The starting design was an 87-residue minibinder that lay with its first and third helices against a LytTR family transcriptional regulator from Bacillota, or possibly a single domain of that protein.

Target sequence: MSCDDIVYFEKKGRQAVIHTISENFKANMTTEEIWKQLDDKVFAHIHVSYIINLGHIRAIDGDEVVMDNEERLLIARSHKQNLKEKHMEFVRRMV

Starting design: MFSRRRAALYKFLFKKYREEVEAAAARGEKADRSLASPAYLKKVLKRFGISEKEAPYWLELLSDLMKELADELEAEAAAKGGGLKNQ

In silico complex, binder last:
């Protein structure tokens, strides 16, 4: 499974759910442990519960991000401007 | 598929503007910024299948990005060629 298939990681206590385009997987790792292994140019925290793949953002609509799997995830207030900036930087790097 | 379409959209915009900068420099003119305008961006969003619901976000993001890239490309062209009369 490549990182390109991952839409976001969801915190579930001491575990994480890996949400992909097709199916979900449970990891016996915390989202904090997962974050340490991720490229922060590709993934971003948007909420205590969510780490999202910037390449799978379909839109930002108010306080929610719409992901390519059609899920809408809450963006914590403190993350909103940072997410927009990270997304623009991600798009810039596609050139 | 979703990220590939968006990447193609961005690459298309960048390629079109870079071509205009190069052509304008060859004529001793300033590049036509209409290729980075909101009106043009709306046309490109539609061409690449960005929905009307999602378009406002992408228009805002791409307008900011294209302005920065246009400034950068024009500065690069000026540094290479020097003296555009209308600068």
């Amino acid at each position: 499974m490549s990182c390109d298939d991952i839409v976001y990681f969801e915190k579930k206590g001491r575990q994480a759910v890996i949400h992909t385009i097709s199916e979900n997987f449970k990891a016996n790792m915390t989202t904090e442990e997962i974050w340490k292994q991720l490229d922060d140019k590709v993934f971003a925290h948007i909420h205590v519960s969510y780490i999202i793949n910037l390449g799978h953002i379909r839109a930002i609509d108010g306080d929610e991000v719409v992901m390519d799997n059609e899920e809408r995830l809450l963006i914590a207030r403190s993350h909103k401007q940072n997410l927009k900036e990270k997304h623009m930087e991600f798009v810039r790097r596609m050139v | 598929m979703f990220s590939r379409r968006r990447a193609a959209l961005y690459k298309f915009l960048f390629k079109k503007y870079r071509e205009e900068v190069e052509a304008a420099a060859a004529r001793g003119e300033k590049a036509d910024r209409s290729l980075a305008s909101p009106a043009y961006l709306k046309k490109v969003l539609k061409r690449f299948g960005i929905s009307e619901k999602e378009a406002p976000y992408w228009l805002e993001l791409l307008s900011d990005l294209m302005k920065e890239l246009a400034d950068e490309l024009e500065a690069e062209a000026a540094a290479k060629g020097g003296g555009l009369k209308n600068q």

On binder helix 3, Y57, W58, L61 and L65 covered a surface running from the target's R58, A59 and I60 strand to its helical H87, M88, V91 and R92. Binder E54, E60 and E68 formed salt bridges with target R58, K84 and R92, respectively. On helix 1, F2 and R6 met target loop residue D68, while Y10 and F14 rested near the target's C terminus.

Every structure and binding effect described here was predicted by computation, and none was measured. Each design added swaps to the running best, initially the starting design, and they carried forward only if predicted binding improved. Residues belong to the binder unless identified as the target's.

With E60Y and L61F in place, predicted binding fell sharply. Y60 gave up the salt bridge to target K84, which paired with D64 instead. F61 kept the leucine's contacts with target H87, M88 and V91, but W58 came away from target V91. The larger ring may have crowded this patch, though its effect could not be separated from the lost charge.

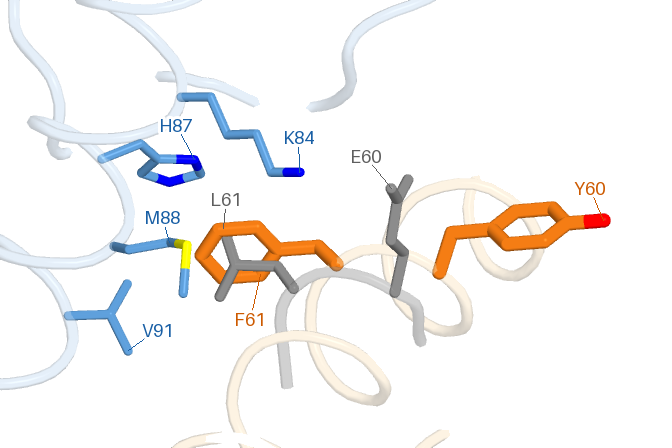
L61F and E60Y beside target K84, H87, M88 and V91, with old side chains gray, new ones orange and target residues blue. The close-ups each come from a single predicted structure, whose polar contacts are dashed; the description keeps to bonds found in a majority of the models.

R6Y, Y10W and E60Y: a worse predicted binder. R6 had hydrogen-bonded to the backbone of target G55 and paired with target D68, whereas Y6 only grazed target I57 and R58. W10 gained a hydrogen bond to the backbone of target V91 but left target R92, and Y60 again found no partner. The lost polar contacts plausibly outweighed the gains.

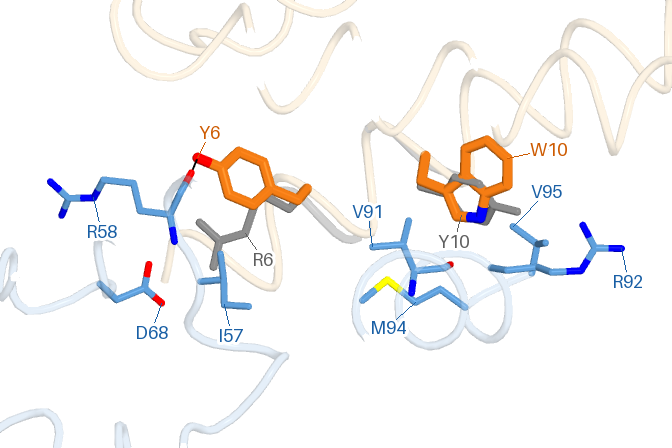
Y10W and R6Y with target I57, R58, D68, V91, R92 and V95.

The R6L and F14K variant showed essentially unchanged binding in the prediction. L6 traded the arginine's polar contacts for packing against target V91, and K14 only brushed target V95, where the phenylalanine had rested. The binder shifted, forming hydrogen bonds from the F2 backbone to target D68 and from S3 to the backbone of target L54, which may have compensated.

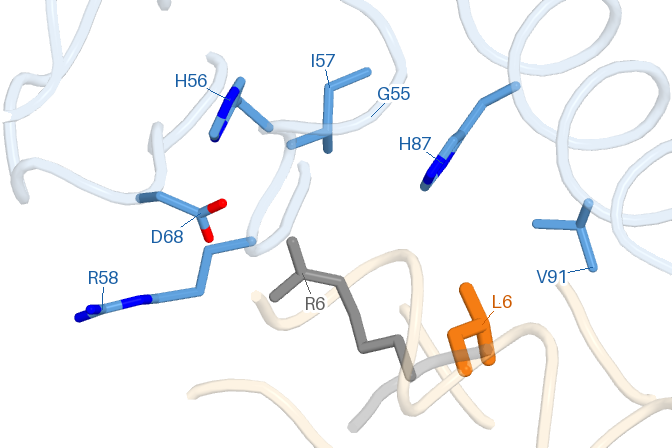
R6L among target G55, I57, R58, D68 and V91.

With F2H and D64E in place, predicted binding rose, and this design became the running best. D64 had hardly reached target M88; glutamate, longer by a carbon, packed against it and formed a salt bridge with target K84. H2 sat only loosely by target R58 and D68, while R6 gained a hydrogen bond to the backbone of target I57. The added reach of E64 offered a likely explanation, but neither swap was tested alone.

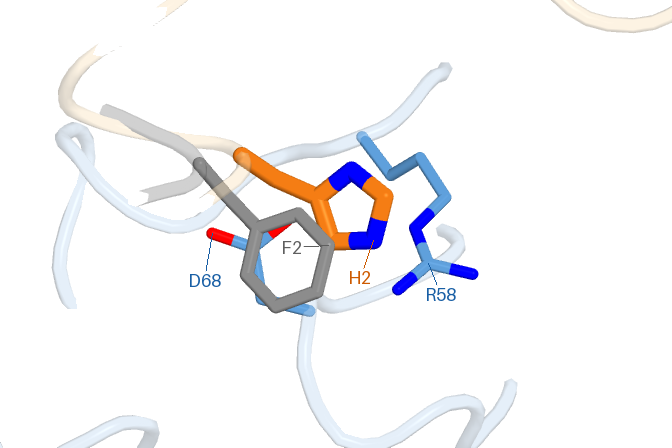
F2H next to target R58 and D68.

Y10M and Y17A: a much worse binder by prediction. M10 touched target V91 and M94 just as the tyrosine had in the running best, and position 17 had no lasting target contact either way. L65 lost contact with target V91, but the interface explained little of so large a drop. The aromatic rings may have helped support the binder's own fold.

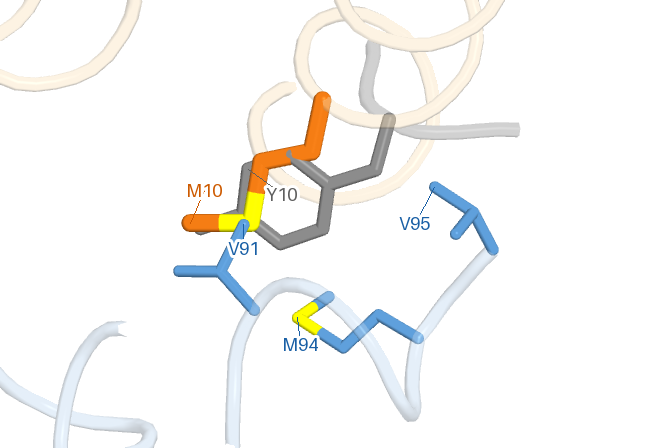
Y10M against target V91, M94 and V95.

The M1F, E54R and W58V variant showed far poorer predicted binding. R54 turned a salt bridge with target R58 into a meeting of positive charges. The small V58 lost both the tryptophan's hydrogen bond to the backbone of target R58 and its packing against target H87. Position 1 stayed off the target, so repulsion and lost packing were the likelier causes.

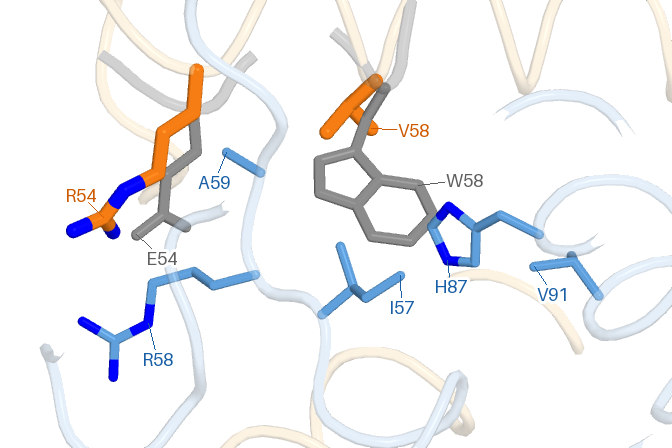
E54R and W58V with target I57, R58, A59, H87 and V91.

With A55N and W58M in place, computed binding stayed about level. M58 also lost the tryptophan's contacts, and E54 parted from target R58. However, N55 hydrogen-bonded to the backbone of target R58, where alanine had offered nothing. This suggested that another position could take over the bond to that strand.

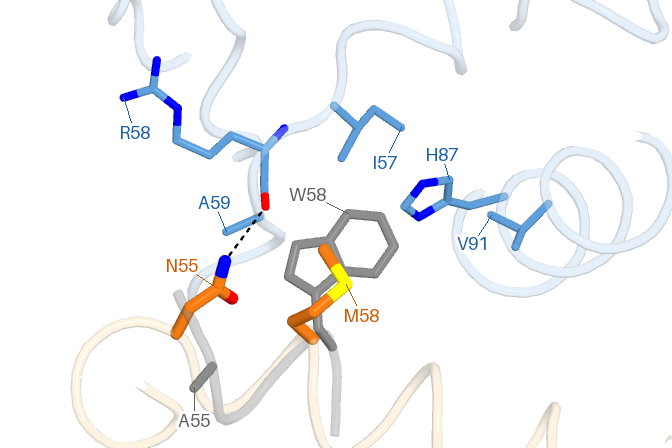
W58M and A55N with target I57, R58, A59, H87 and V91.

Y17A and A36L: a far worse predicted binder, which could not be placed reliably on the target. Neither original residue had made steady contact with it. Y17A had now appeared in two steep declines, consistent with a structural role for Y17, although a bulkier loop residue at position 36 could also have done harm.

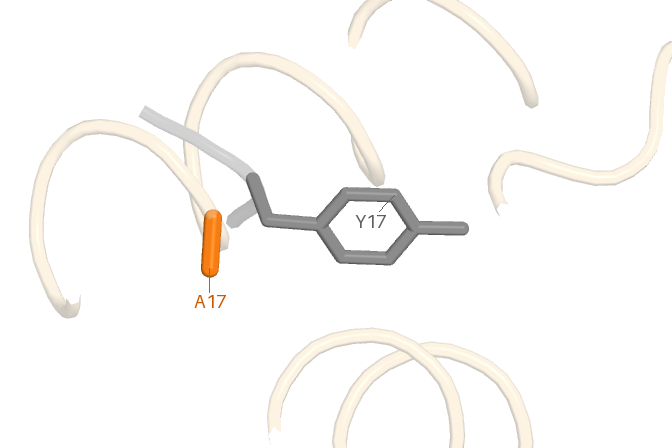
Y17A, overlaid on the earlier design's pose, with no target residue near enough to draw.

The A7E and E19K variant showed little change in predicted binding. E7 lay against target M94 as the alanine had, and position 19 remained away from the interface. Neither new charge found a partner on the target, which fitted the flat result.

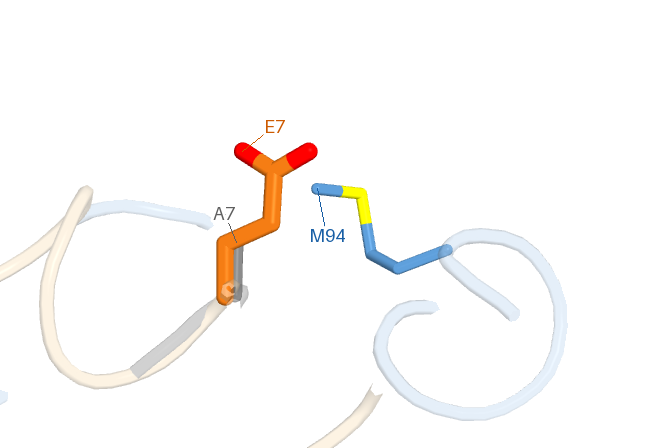
A7E beside target M94.

With M1F, H2D and Y57S in place, modelled binding fell steeply. Y57 had packed against target A59, I60 and H87 and hydrogen-bonded to that histidine; serine merely skimmed target R58 and A59. Neither F1 nor D2 held the target, and the binder moved. Losing a ring that spanned the target's strand and helix probably mattered most.

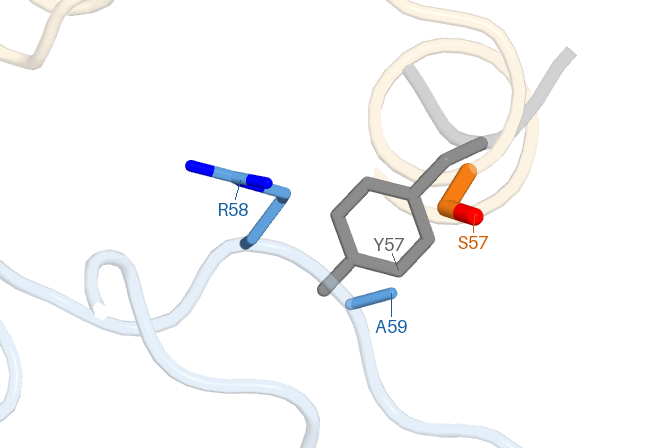
Y57S near target R58 and A59, with the old binder overlaid on the new pose.

H2T, F14L and E60I: a much worse binder in the prediction. T2 remained marginal at target D68, and L14 preserved the contact with target V95. The clearest loss was the E60 salt bridge to target K84. Threonine and isoleucine are also β-branched and less suited to helices, so that bridge need not have been the whole cause.

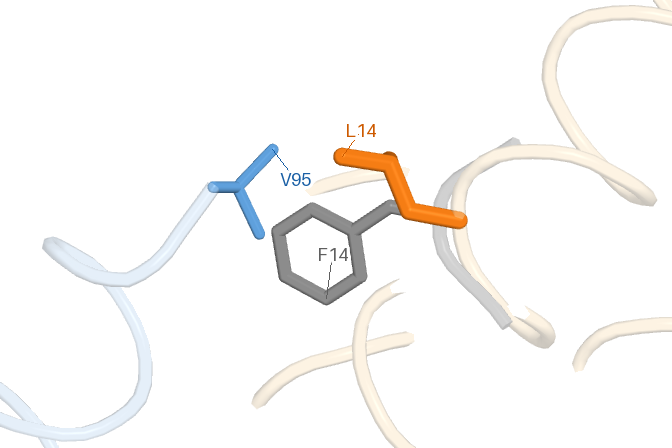
F14L beside target V95.

The E54A, Y57H and L61Q variant showed far poorer computed binding, with no dependable placement on the target. The swaps removed the acid facing target R58, shrank the ring over target I60 and put a polar amide where leucine had met target M88 and V91. Together they probably stripped too much hydrophobic surface from the middle of the interface.

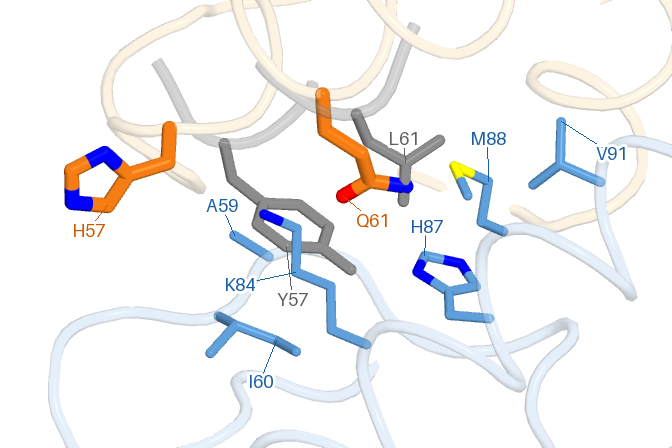
L61Q and Y57H, overlaid on the earlier design's pose, with target A59, I60, H87, M88 and V91.

With H2F, A25S and E68P in place, predicted binding fell. Neither the restored F2 nor S25 made lasting contact with the target, and P68 lost the salt bridge to target R92. Proline also lacks the backbone NH that a helix uses for hydrogen bonding, so it may have distorted helix 3. Undoing the earlier F2H swap could have contributed too.

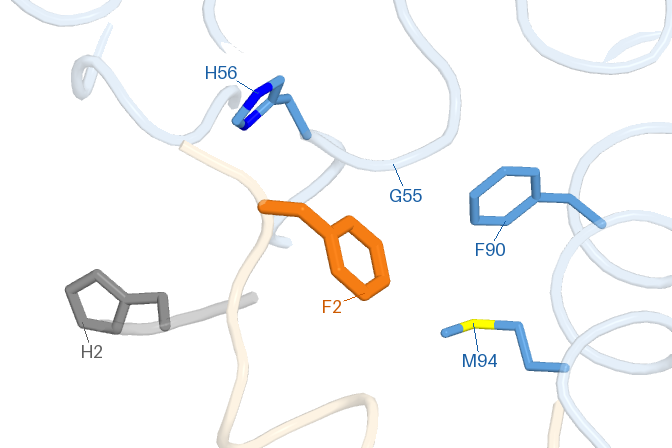
H2F with target G55, H56, F90 and M94, the old binder overlaid on the new pose.

E60K and L65K: a far worse predicted binder, for which no trustworthy bound arrangement emerged. One lysine replaced the partner of target K84, and the other replaced a leucine lying against target M88, V91 and R92. Positive charge was presumably ill suited to a hydrophobic patch bordered by basic residues.

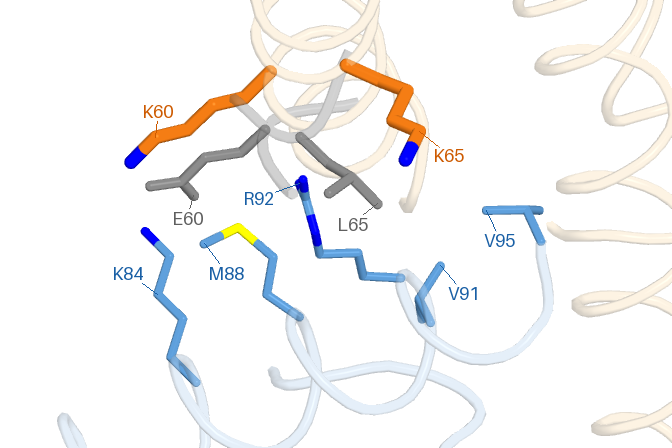
L65K and E60K, overlaid on the earlier design's pose, with target K84, M88, V91, R92 and V95.

The L65F, E68I and L69A variant showed better predicted binding and became the running best. F65 kept the contacts with target M88, V91 and R92 and extended to target V95. I68 gave up the salt bridge to target R92, A69 lost a faint contact with it, and E60 no longer paired with target K84. Broader hydrophobic packing may have outweighed these losses, though L65F was not isolated.

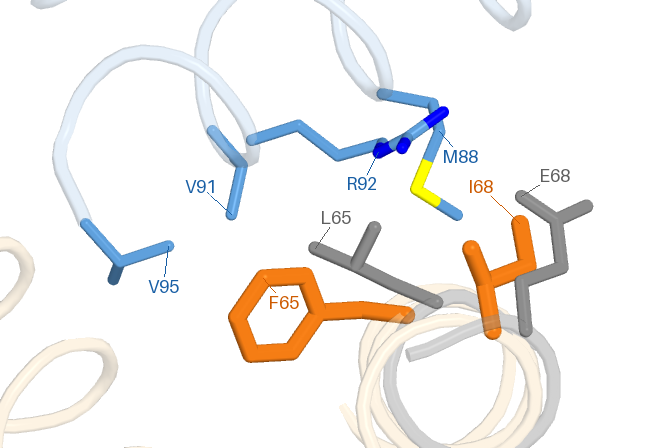
L65F and E68I against target M88, V91, R92 and V95.

With M1S and A7E in place, predicted binding rose, giving a new running best. A7 had by now been only grazing target M94, and the longer E7 packed against it. S1 stayed off the target, but S3 gained a hydrogen bond to the backbone of target G55. Since A7E had brought no gain alongside E19K, the benefit may have depended on M1S or on the changes to helix 3.

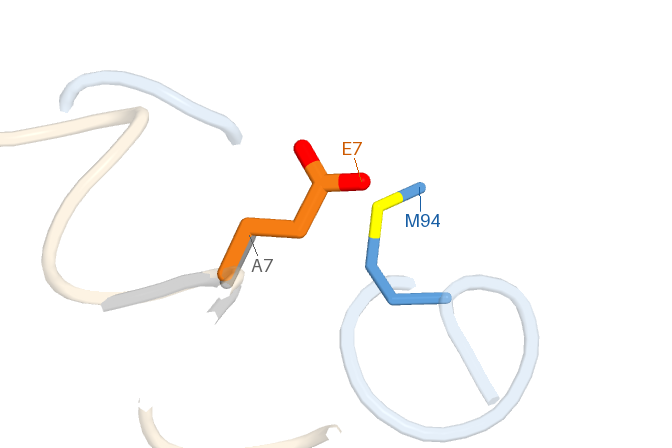
A7E next to target M94.

E54D and Y57F: no real change in predicted binding. The shorter D54 still formed the salt bridge with target R58. F57 lost the hydrogen bond to target H87 but kept the ring's packing and added target I57. The ring therefore seemed more important than its hydroxyl.

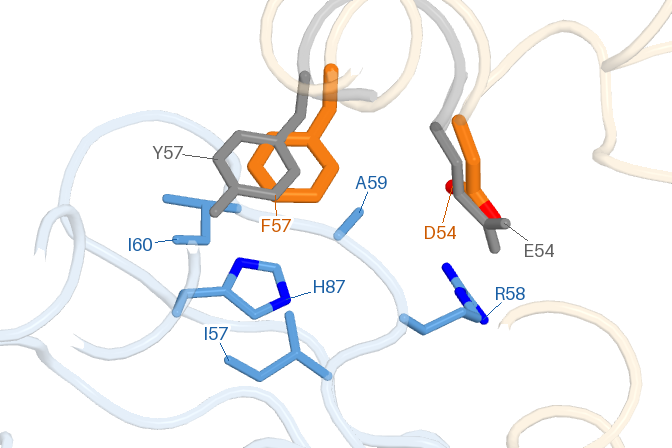
Y57F and E54D with target I57, R58, A59, I60 and H87.

The F14K and W58G variant showed much poorer predicted binding and could not be positioned with confidence. F14 had covered target V95, while W58 had linked the backbone of target R58 with target H87. F14K had been tolerated earlier alongside R6L, so suspicion fell mainly on glycine, which removes the side chain and tends to loosen helices.

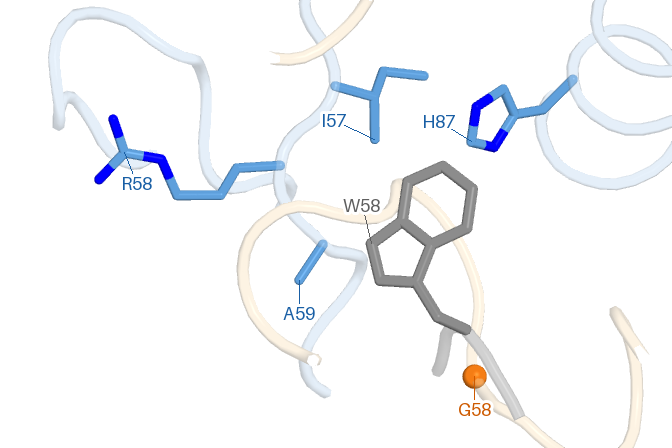
W58G, overlaid on the earlier design's pose, with target I57, R58, A59 and H87.

With S3T and E54Y in place, modelled binding stayed roughly level. T3 exchanged the hydrogen bond to target G55 for packing against target H56. Y54 lost the salt bridge but still lay against target R58 and A59, and reached target V66. New packing apparently balanced the lost polar contacts.

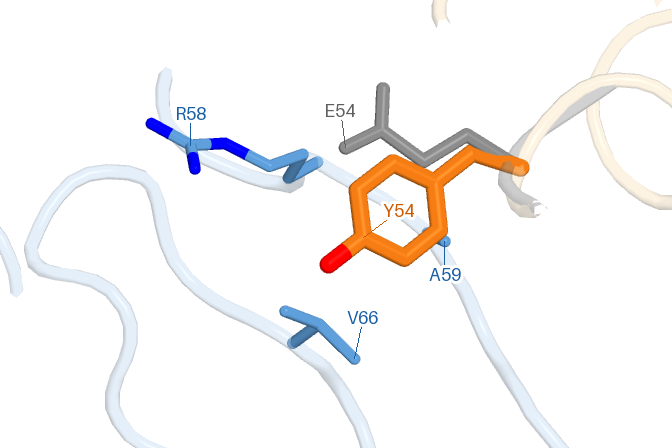
E54Y beside target R58, A59 and V66.

The best design overall carried M1S, F2H, A7E, D64E, L65F, E68I and L69A. It was predicted to bind far better than the start, and its interface was modelled with confidence. In it, H2 hydrogen-bonded to target R58, E72 supplied the salt bridge to target R92, and E64 rested on target M88 without its earlier bridge to target K84.

Final design: SHSRRREALYKFLFKKYREEVEAAAARGEKADRSLASPAYLKKVLKRFGISEKEAPYWLELLSEFMKIAADELEAEAAAKGGGLKNQ

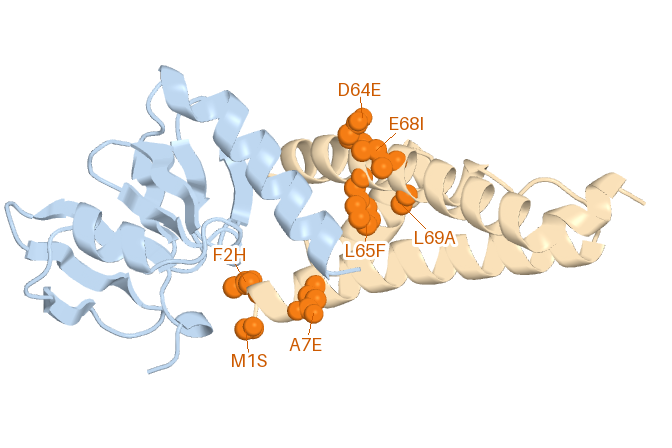
The whole final complex, with the target pale blue, the binder pale orange and side chains that differ from the start as orange spheres.

Against this target, the predictions favored a broad hydrophobic face on helix 3. It comprised tyrosine or phenylalanine at 57 over target A59, I60 and H87, tryptophan at 58, leucine at 61 against target H87, M88 and V91, and phenylalanine at 65 reaching target V95. A hydrogen bond to the backbone of target R58 appeared valuable, since replacing W58 was tolerated only when methionine came with N55 to supply it. On helix 1, the favored design covered target V91, M94 and V95 with E7, Y10 and F14, and held the target loop around G55 with S3 and R6.

At the edges, the predictions favored glutamate at 60 and 64 and an acid or tyrosine at 54. Individual salt bridges were dispensable, yet every design that replaced E60 fared worse. They argued against positive charges facing target R58, K84 or R92, small or strongly polar residues in the hydrophobic center, proline or glycine in helix 3, and removing Y17, even though it lay off the interface. Because every design combined swaps, these preferences for single positions remained inferences.